Designing a minibinder against dihydrofolate reductase

The target was a bacterial dihydrofolate reductase: MILTIVVAHDPNLVIGKEGGLPWRYPEDLKHFKQTTMGGTMIMGRGVFEELNEIPLPGRKNIVLTRTKTYDNVDTYTSLQIALDELDEEEVFIIGGGVLYRDALPMADKMIVTQVNKEYYGDTYFPEYRDDIGKIWIEADRRETDDLTFLVFERA

The starting binder had this sequence: MATPEEEKRLEDALNANARLLADFPPEEAAEIFVRILKKRLGDRIPLTPEVLADQREKVRAIVREVDRLDQ

Backbone model:
């Protein structure tokens, strides 16, 4: 099983503000959809509530929650329990901040969108950039005026 | 007609939901967003027919732009 983080963050590692993205970039919306379509995603309860409890179509949606259940998605109480129950070849971690922090030490791959502009936010991705060239090997890079799309693989 | 503060709340809501909305056809995404606005912001800002029409068109434009990017 390949555990892949999918994240968009600004230069200060901001990933969210008040339960949502602080930005809207059509290229990143398309990139996220193409990356995850047909796959299996794991998200925290907060992210599912940001989606208004509507699962993203065409993908298996798994929600991590200790207490609440939803009748339209599979739920597990922890990341490790979810991973132990899954036999998928690849699983995508789509946030939020707590889940990214728990997943980063065990992830095999990161698909990262770096947003060029700075935004105010209250939720952050864990610092990883000191580990580039060490733990994280850049496998792909595509730059636009507003965004840099990166793939990192664990060495 | 919306105040600057109301416009910010509407823009924040659009940003927060764009990932969800981009996965639906334009007309369906627009109606999903209207339901979200009424549920989340109906007590806080006036959602007049003019405000809602503007928000529907913004959603349609977003979805169409995302659909065009890999044509």
């Amino acid at each position: 099983m390949i555990l892949t983080i999918v994240v968009a963050h600004d230069p200060n590692l901001v990933i969210g503000k008040e339960g949502g993205l602080p930005w809207r970039y059509p290229e990143d919306l398309k990139h996220f959809k193409q990356t995850t379509m047909g796959g299996t995603m794991i998200m925290g309860r907060g992210v599912f509530e940001e989606l208004n409890e509507i699962p993203l179509p065409g993908r298996k949606n798994i929600v991590l929650t200790r207490t609440k259940t939803y009748d339209n998605v599979d739920t597990y109480t922890s990341l490790q329990i979810a991973l132990d129950e899954l036999d998928e070849e690849e699983v995508f971690i789509i946030g939020g901040g707590v889940l990214y922090r728990d997943a980063l030490p065990m992830a095999d791959k990161m698909i990262v969108t770096q947003v060029n502009k700075e935004y105010y936010g209250d939720t952050y991705f864990p610092e990883y950039r000191d580990d580039i060239g060490k733990i994280w090997i850049e496998a792909d890079r595509r730059e636009t005026d507003d965004l840099t799309f990166l793939v990192f693989e664990r060495a | 007609m919306a105040t600057p503060e109301e416009e910010k709340r509407l823009e924040d809501a659009l940003n927060a939901n764009a990932r969800l909305l981009a996965d639906f056809p334009p007309e369906e995404a627009a109606e999903i967003f209207v339901r979200i606005l009424k549920k989340r912001l109906g007590d806080r800002i006036p959602l007049t027919p003019e405000v809602l029409a503007d928000q529907r068109e913004k959603v349609r434009a977003i979805v169409r732009e995302v659909d065009r990017l890999d044509q």

All structures and effects on binding described here were inferred by computation, not observed in experiments.

We begin with Val66Gln, in the binder's third helix, which weakened predicted binding. Valine had rested against the target's Pro26, Leu29 and Lys30. Glutamine kept only Pro26, adding a hydrogen bond to its backbone, and the binder's Ala18 and Ala22 also lost touch with Leu29. A polar bond was probably poor compensation for that nonpolar contact, and valine stayed.

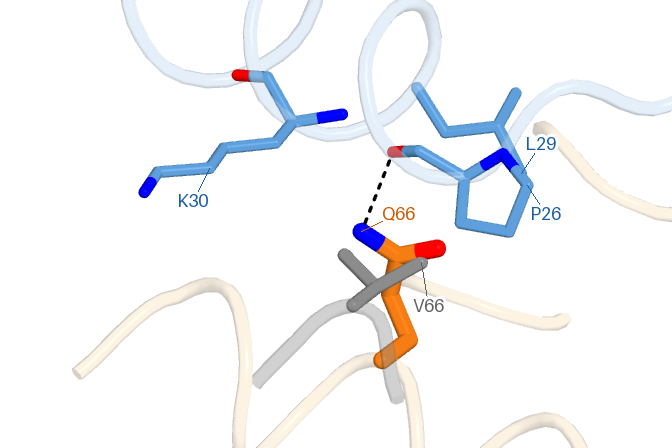
Val66Gln, with the old side chain in gray, the new one in orange, and the target's Pro26, Leu29 and Lys30 in blue. Each close-up shows one of several predicted models, with close polar atoms joined by dashes; a bond that most other predictions lack is treated as absent in the text.

Asp23Gln, at the end of the binder's first helix, left predicted binding about the same. Both side chains lay against the target's Lys33 and Pro57, while a salt bridge to its Arg59 became a hydrogen bond. A negative charge therefore seemed dispensable here, but the swap offered no advantage and was not kept.

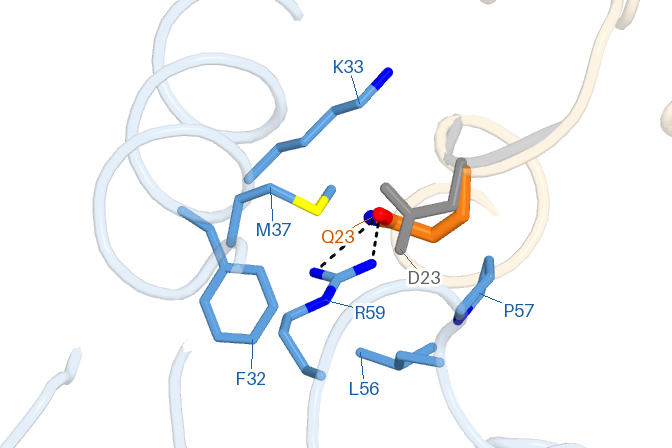
Asp23Gln beside the target's Lys33, Pro57 and Arg59.

The next mutant combined Arg19Trp, Val66Gln and Asp70Trp, and the modelled interface deteriorated sharply. In the first helix, Trp19 preserved arginine's contact with the target's Phe32 and also reached Val47 and Leu51. In the third, Gln66 again bonded to the backbone of the target's Pro26, while Trp70 lay against its Lys33 and Gln34 without aspartate's hydrogen bond to Gln34. Val66Gln had been unfavorable alone, but the further cost could not be divided between the tryptophans.

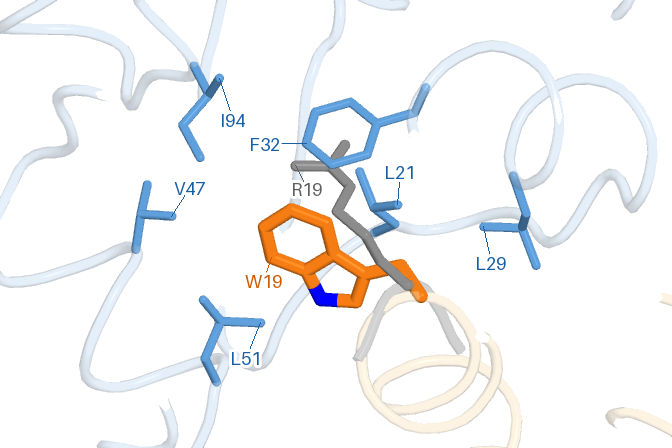
Arg19Trp with the target's Phe32, Val47 and Leu51.

Predicted binding hardly moved with Ala16Tyr, in the first helix. Alanine had only grazed the target loop around Gly20. Tyrosine settled against that loop's Gly20 and Leu21 and hydrogen-bonded to the backbone of its Lys17. The contacts did not explain why this brought no benefit, and alanine remained.

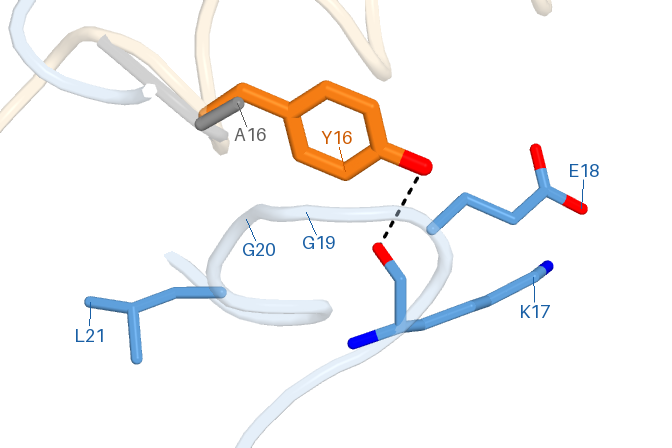
Ala16Tyr and the target residues from Lys17 to Leu21.

Glu27His, Arg40Lys and Asp70Glu together made little difference to the modelled interface. Binder position 27, in the second helix, had no lasting contact before or after. Farther along that helix, Lys40 retained arginine's hydrogen bond to the target's Asn52 but lost the one to the backbone of Glu49. Glu70 let go of the target's Lys30 and Gln34, suggesting that those contacts were not essential. None of these swaps was kept.

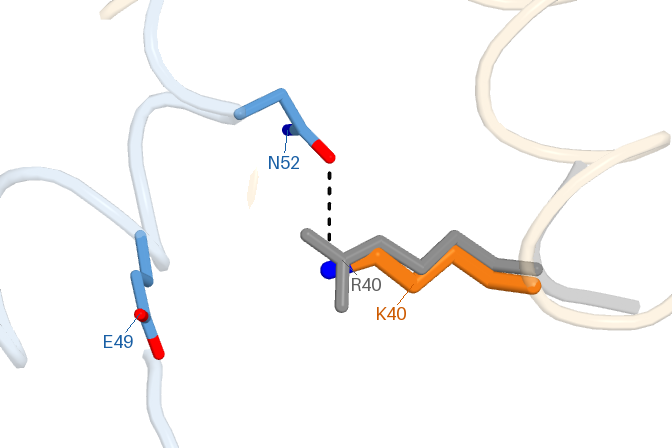
Arg40Lys near the target's Glu49 and Asn52.

Leu14Ile, Arg19Glu and Leu20Ala, all in the first helix, made the design far less likely to bind, by the model. Leu14 had leaned on the target's Arg24, Arg19 on its Phe32, and Leu20 on a hydrophobic patch formed by its Leu51, Ile54 and Leu56. The mutant could not be placed reliably on the target, so there were no new contacts to inspect. Shortening residue 20 and reversing the charge at 19 were plausible causes, though neither was tested alone.

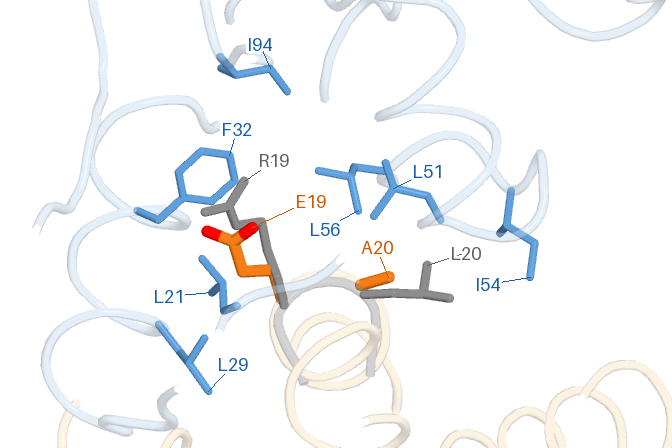
Arg19Glu and Leu20Ala with the target's Phe32, Leu51, Ile54 and Leu56.

With Leu69His, near the binder's C terminus, predicted binding held steady. Leucine had touched the target's Pro26, Glu27 and Lys30, whereas histidine merely brushed Lys30. Packing at this end of the third helix apparently contributed little. The starting sequence remained the best design so far.

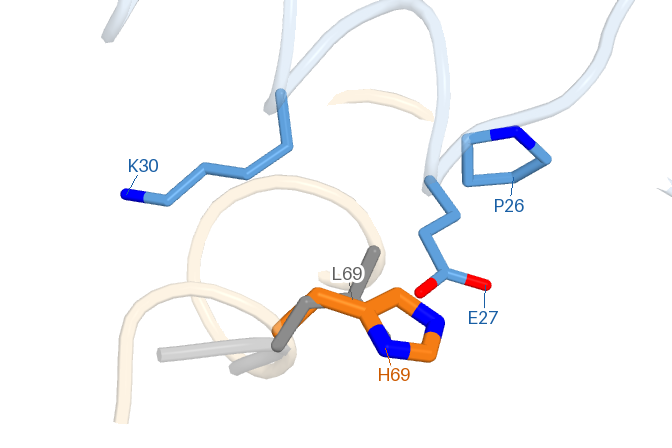
Leu69His alongside the target's Pro26, Glu27 and Lys30.

Asn15Gln, in the first helix, made predicted binding much weaker. Asparagine had sat against the target's Trp23 while hydrogen-bonding to the backbone of its Pro22 and to its Arg24. Glutamine preserved the Pro22 and Trp23 contacts but lost the bond to Arg24, and farther along the helix, contacts with the target's Leu29, Lys33 and Leu56 slipped. Both side chains end in an amide, and glutamine is just one methylene longer, so this site probably depended on exact reach. Asparagine stayed.

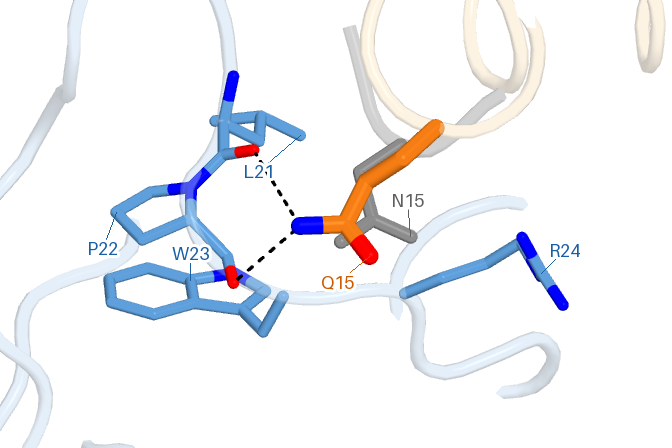
Asn15Gln with the target's Pro22, Trp23 and Arg24.

A mutant carrying Asp12Gly, Ile62Met and Val66Arg was much less likely to bind, by the model. Glycine removed a salt bridge to the target's Lys17 and may have loosened the first helix. In the third helix, Met62 kept isoleucine's contact with the target's Arg24 and added Leu29. Arg66 left the target's Pro26 and brought a positive charge close to its Lys33. Repulsion may have contributed, but no single swap could be blamed, and all were dropped.

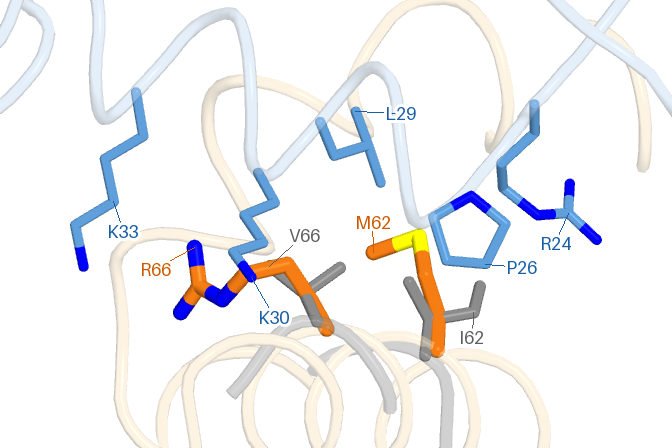
Val66Arg and Ile62Met with the target's Arg24, Pro26, Leu29, Lys30 and Lys33.

Next came Leu20Tyr, Leu69Gly and Asp70Thr, and the modelled interface deteriorated greatly. Tyr20 still met the target's Leu51 and Leu56 but no longer Ile54, while Gly69 and Thr70 only skimmed its Lys30. Earlier mutants had shed contacts at binder positions 69 and 70 without evident cost. Suspicion therefore fell on the fit of a larger, more polar tyrosine in the hydrophobic patch, or on glycine fraying the helix.

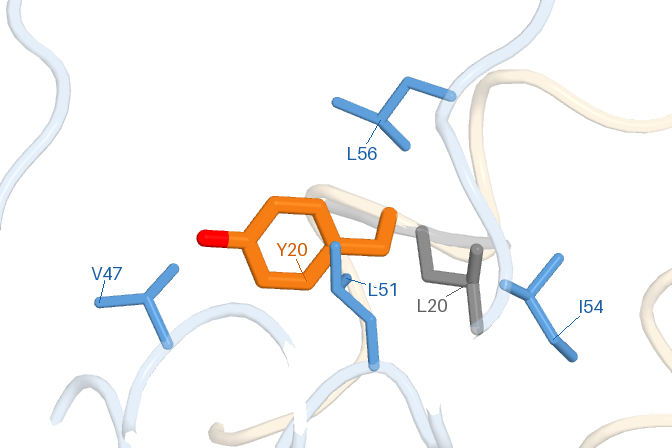
Leu20Tyr beside the target's Val47, Leu51, Ile54 and Leu56.

Asp23Glu, Lys58Glu and Asp70Glu left the design about as likely to bind as before, by the model. Glu23 reproduced aspartate's contacts, including the salt bridge to the target's Arg59. Position 58, in the third helix, went from no stable contact to a faint one with the target's Arg24. Glu70 stayed on the target's Lys30 but lost the hydrogen bond to Gln34, which again looked expendable. The swaps were not carried forward.

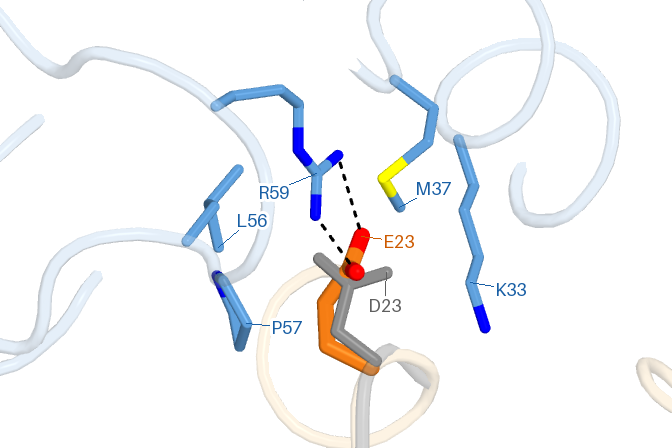
Asp23Glu near the target's Lys33, Pro57 and Arg59.

With Asn15Met, Asp23Tyr and Val66Tyr, predicted binding fell steeply. Methionine gave up asparagine's hydrogen bonds to the target's Pro22 and Arg24, and the binder's Glu11 and Leu14 also lost hold of Arg24. Tyr23 spread over more of the target, including Phe32 and Leu56, but had no salt bridge to Arg59. Tyr66 left the target's Lys30 and hydrogen-bonded to its Arg24. Given the result for Asn15Gln, losing asparagine was a likely contributor, although the other swaps may have hurt too.

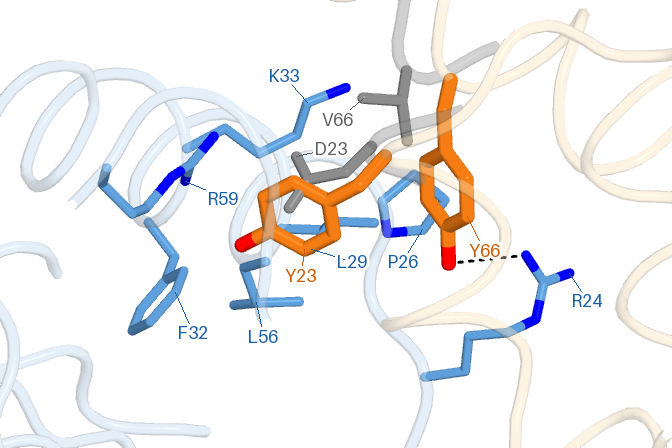
Asp23Tyr and Val66Tyr with target residues including Arg24, Pro26, Leu29, Phe32 and Arg59.

The combination of Ala16Leu, Asp23Gln and Leu69Ile produced no clear change in predicted binding. Leu16 made firmer contact with the target's Gly20, Gln23 replaced the salt bridge to its Arg59 with a hydrogen bond, and Ile69 kept leucine's packing while adding a backbone hydrogen bond to its Lys30. The binder's Asn15 lost its bond to the target's Pro22 but held Arg24, hinting that the Arg24 bond mattered more. The starting sequence was still the best design so far.

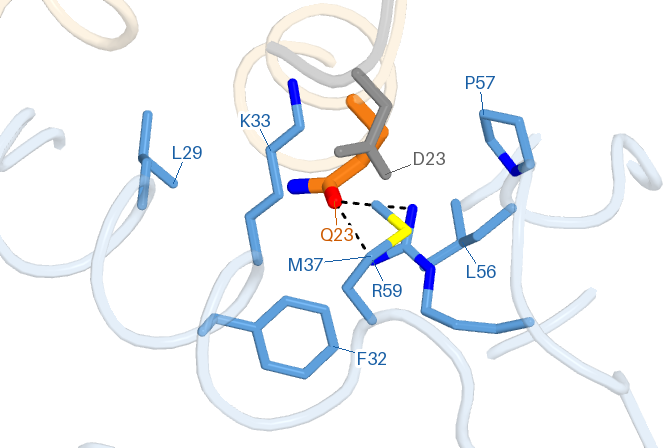
Asp23Gln among the target's Phe32, Lys33, Leu56, Pro57 and Arg59.

Ala16Arg, Asp23Tyr and Phe24Tyr gave weaker predicted binding. Arg16 lay along the target's Gly19 and Gly20, which alanine had scarcely reached. Tyr24, in the loop after the first helix, touched the target's Pro57 just as phenylalanine had. Tyr23 exchanged the salt bridge for broader packing and hydrogen bonds to the target's Thr36 and Arg59. These contacts did not readily explain the decline, since glutamine had given up the same salt bridge harmlessly. The mutant was set aside.

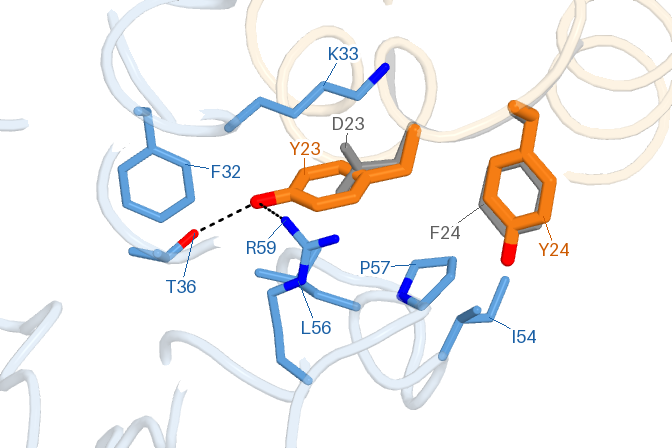
Asp23Tyr and Phe24Tyr with the target's Phe32, Thr36, Pro57 and Arg59.

Ala22Val, late in the first helix, strengthened predicted binding. Like alanine, valine rested on the target's Leu29 and made a backbone hydrogen bond to its Lys33. With the partners unchanged, the contacts alone did not account for the gain, but valine's extra methyl groups may have filled the space beside the nonpolar Leu29 more snugly. This mutant became the best design so far.

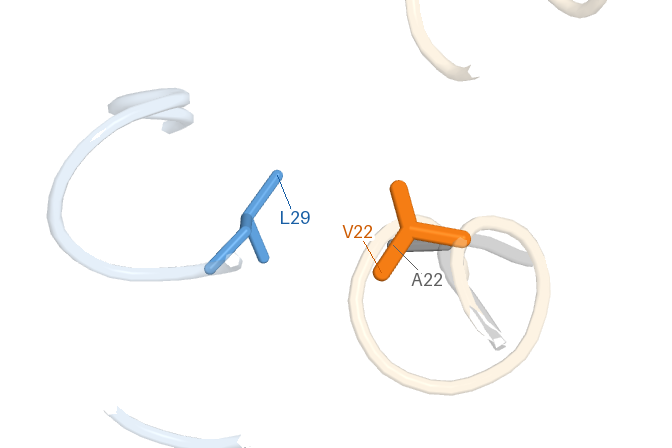
Ala22Val next to the target's Leu29.

On top of Val22 came Leu14Phe, Asn17Thr and Asp23Ser, and the modelled interface improved. Phe14 took over leucine's contact with the target's Arg24, where an aromatic ring could interact favorably with the flat, positively charged end of arginine. Thr17, also in the first helix, lost a hydrogen bond to the target's Asn52 and only grazed its Glu50. Asp23 had by then formed salt bridges with the target's Lys33 and Arg59, whereas serine left Lys33, stayed against Pro57 and hydrogen-bonded to Arg59. No swap was tested separately, so the credit belonged to the group, and all three were carried forward.

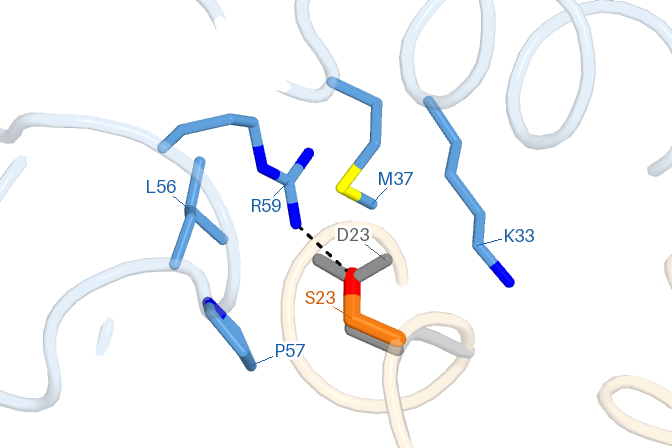
Asp23Ser with the target's Lys33, Pro57 and Arg59.

Adding Ala18Ser to that design left predicted binding essentially unchanged. From its place in the first helix, serine sat against the target's Arg24 and Leu29 as alanine had. It was presumably small enough to fit, but its hydroxyl found no hydrogen bond on the target, and alanine was retained.

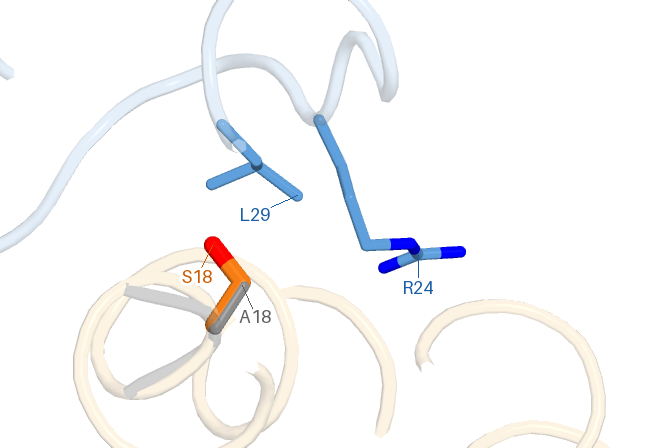
Ala18Ser beside the target's Arg24 and Leu29.

The best design overall thus carried Leu14Phe, Asn17Thr, Ala22Val and Asp23Ser. Its predicted binding was far stronger than that of the starting design, and its interface was modelled with confidence.

Its sequence was: MATPEEEKRLEDAFNATARLLVSFPPEEAAEIFVRILKKRLGDRIPLTPEVLADQREKVRAIVREVDRLDQ

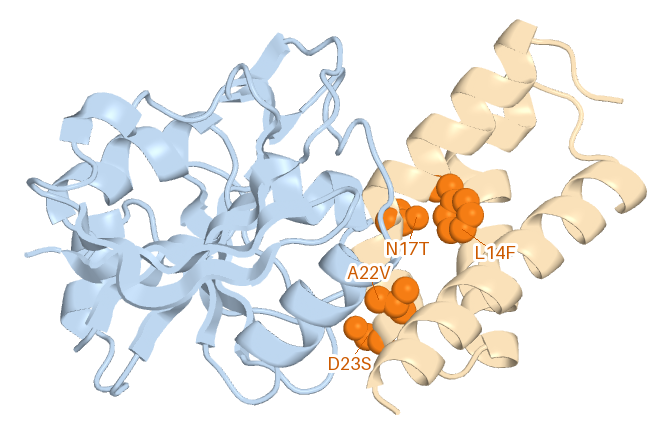
The whole final complex, with the target in pale blue, the binder in pale orange, and the side chains that differ from the start as orange spheres.

So what did this target want from a binder? The predictions favored a first helix closely fitted to the target's Pro22, Trp23 and Arg24. The clearest preference was for asparagine at binder position 15, with the binder's Glu11 forming a salt bridge to Arg24 and its Phe14 lying against the same residue. They also favored compact nonpolar side chains around the target's Leu29, especially valine at binder positions 22 and 66, with a small residue at 18. The best design retained Arg19 against the target's Phe32 and Leu20 against its Ile54 and Leu56. At binder position 23, aspartate, glutamate, glutamine and serine were all accommodated as polar partners for the target's Arg59.

The predictions argued against lengthening the binder's Asn15 or putting glutamine at 66. With less certainty, because the swaps came in groups, they also disfavored arginine or tyrosine at 66, tyrosine at 23, and the replacements tried at 19 and 20. Adding contacts at binder position 16 or giving them up at 69 and 70 could leave predicted binding unchanged, so the model appeared to favor a precise fit around the target's Arg24 and Leu29 over simply touching more of its surface.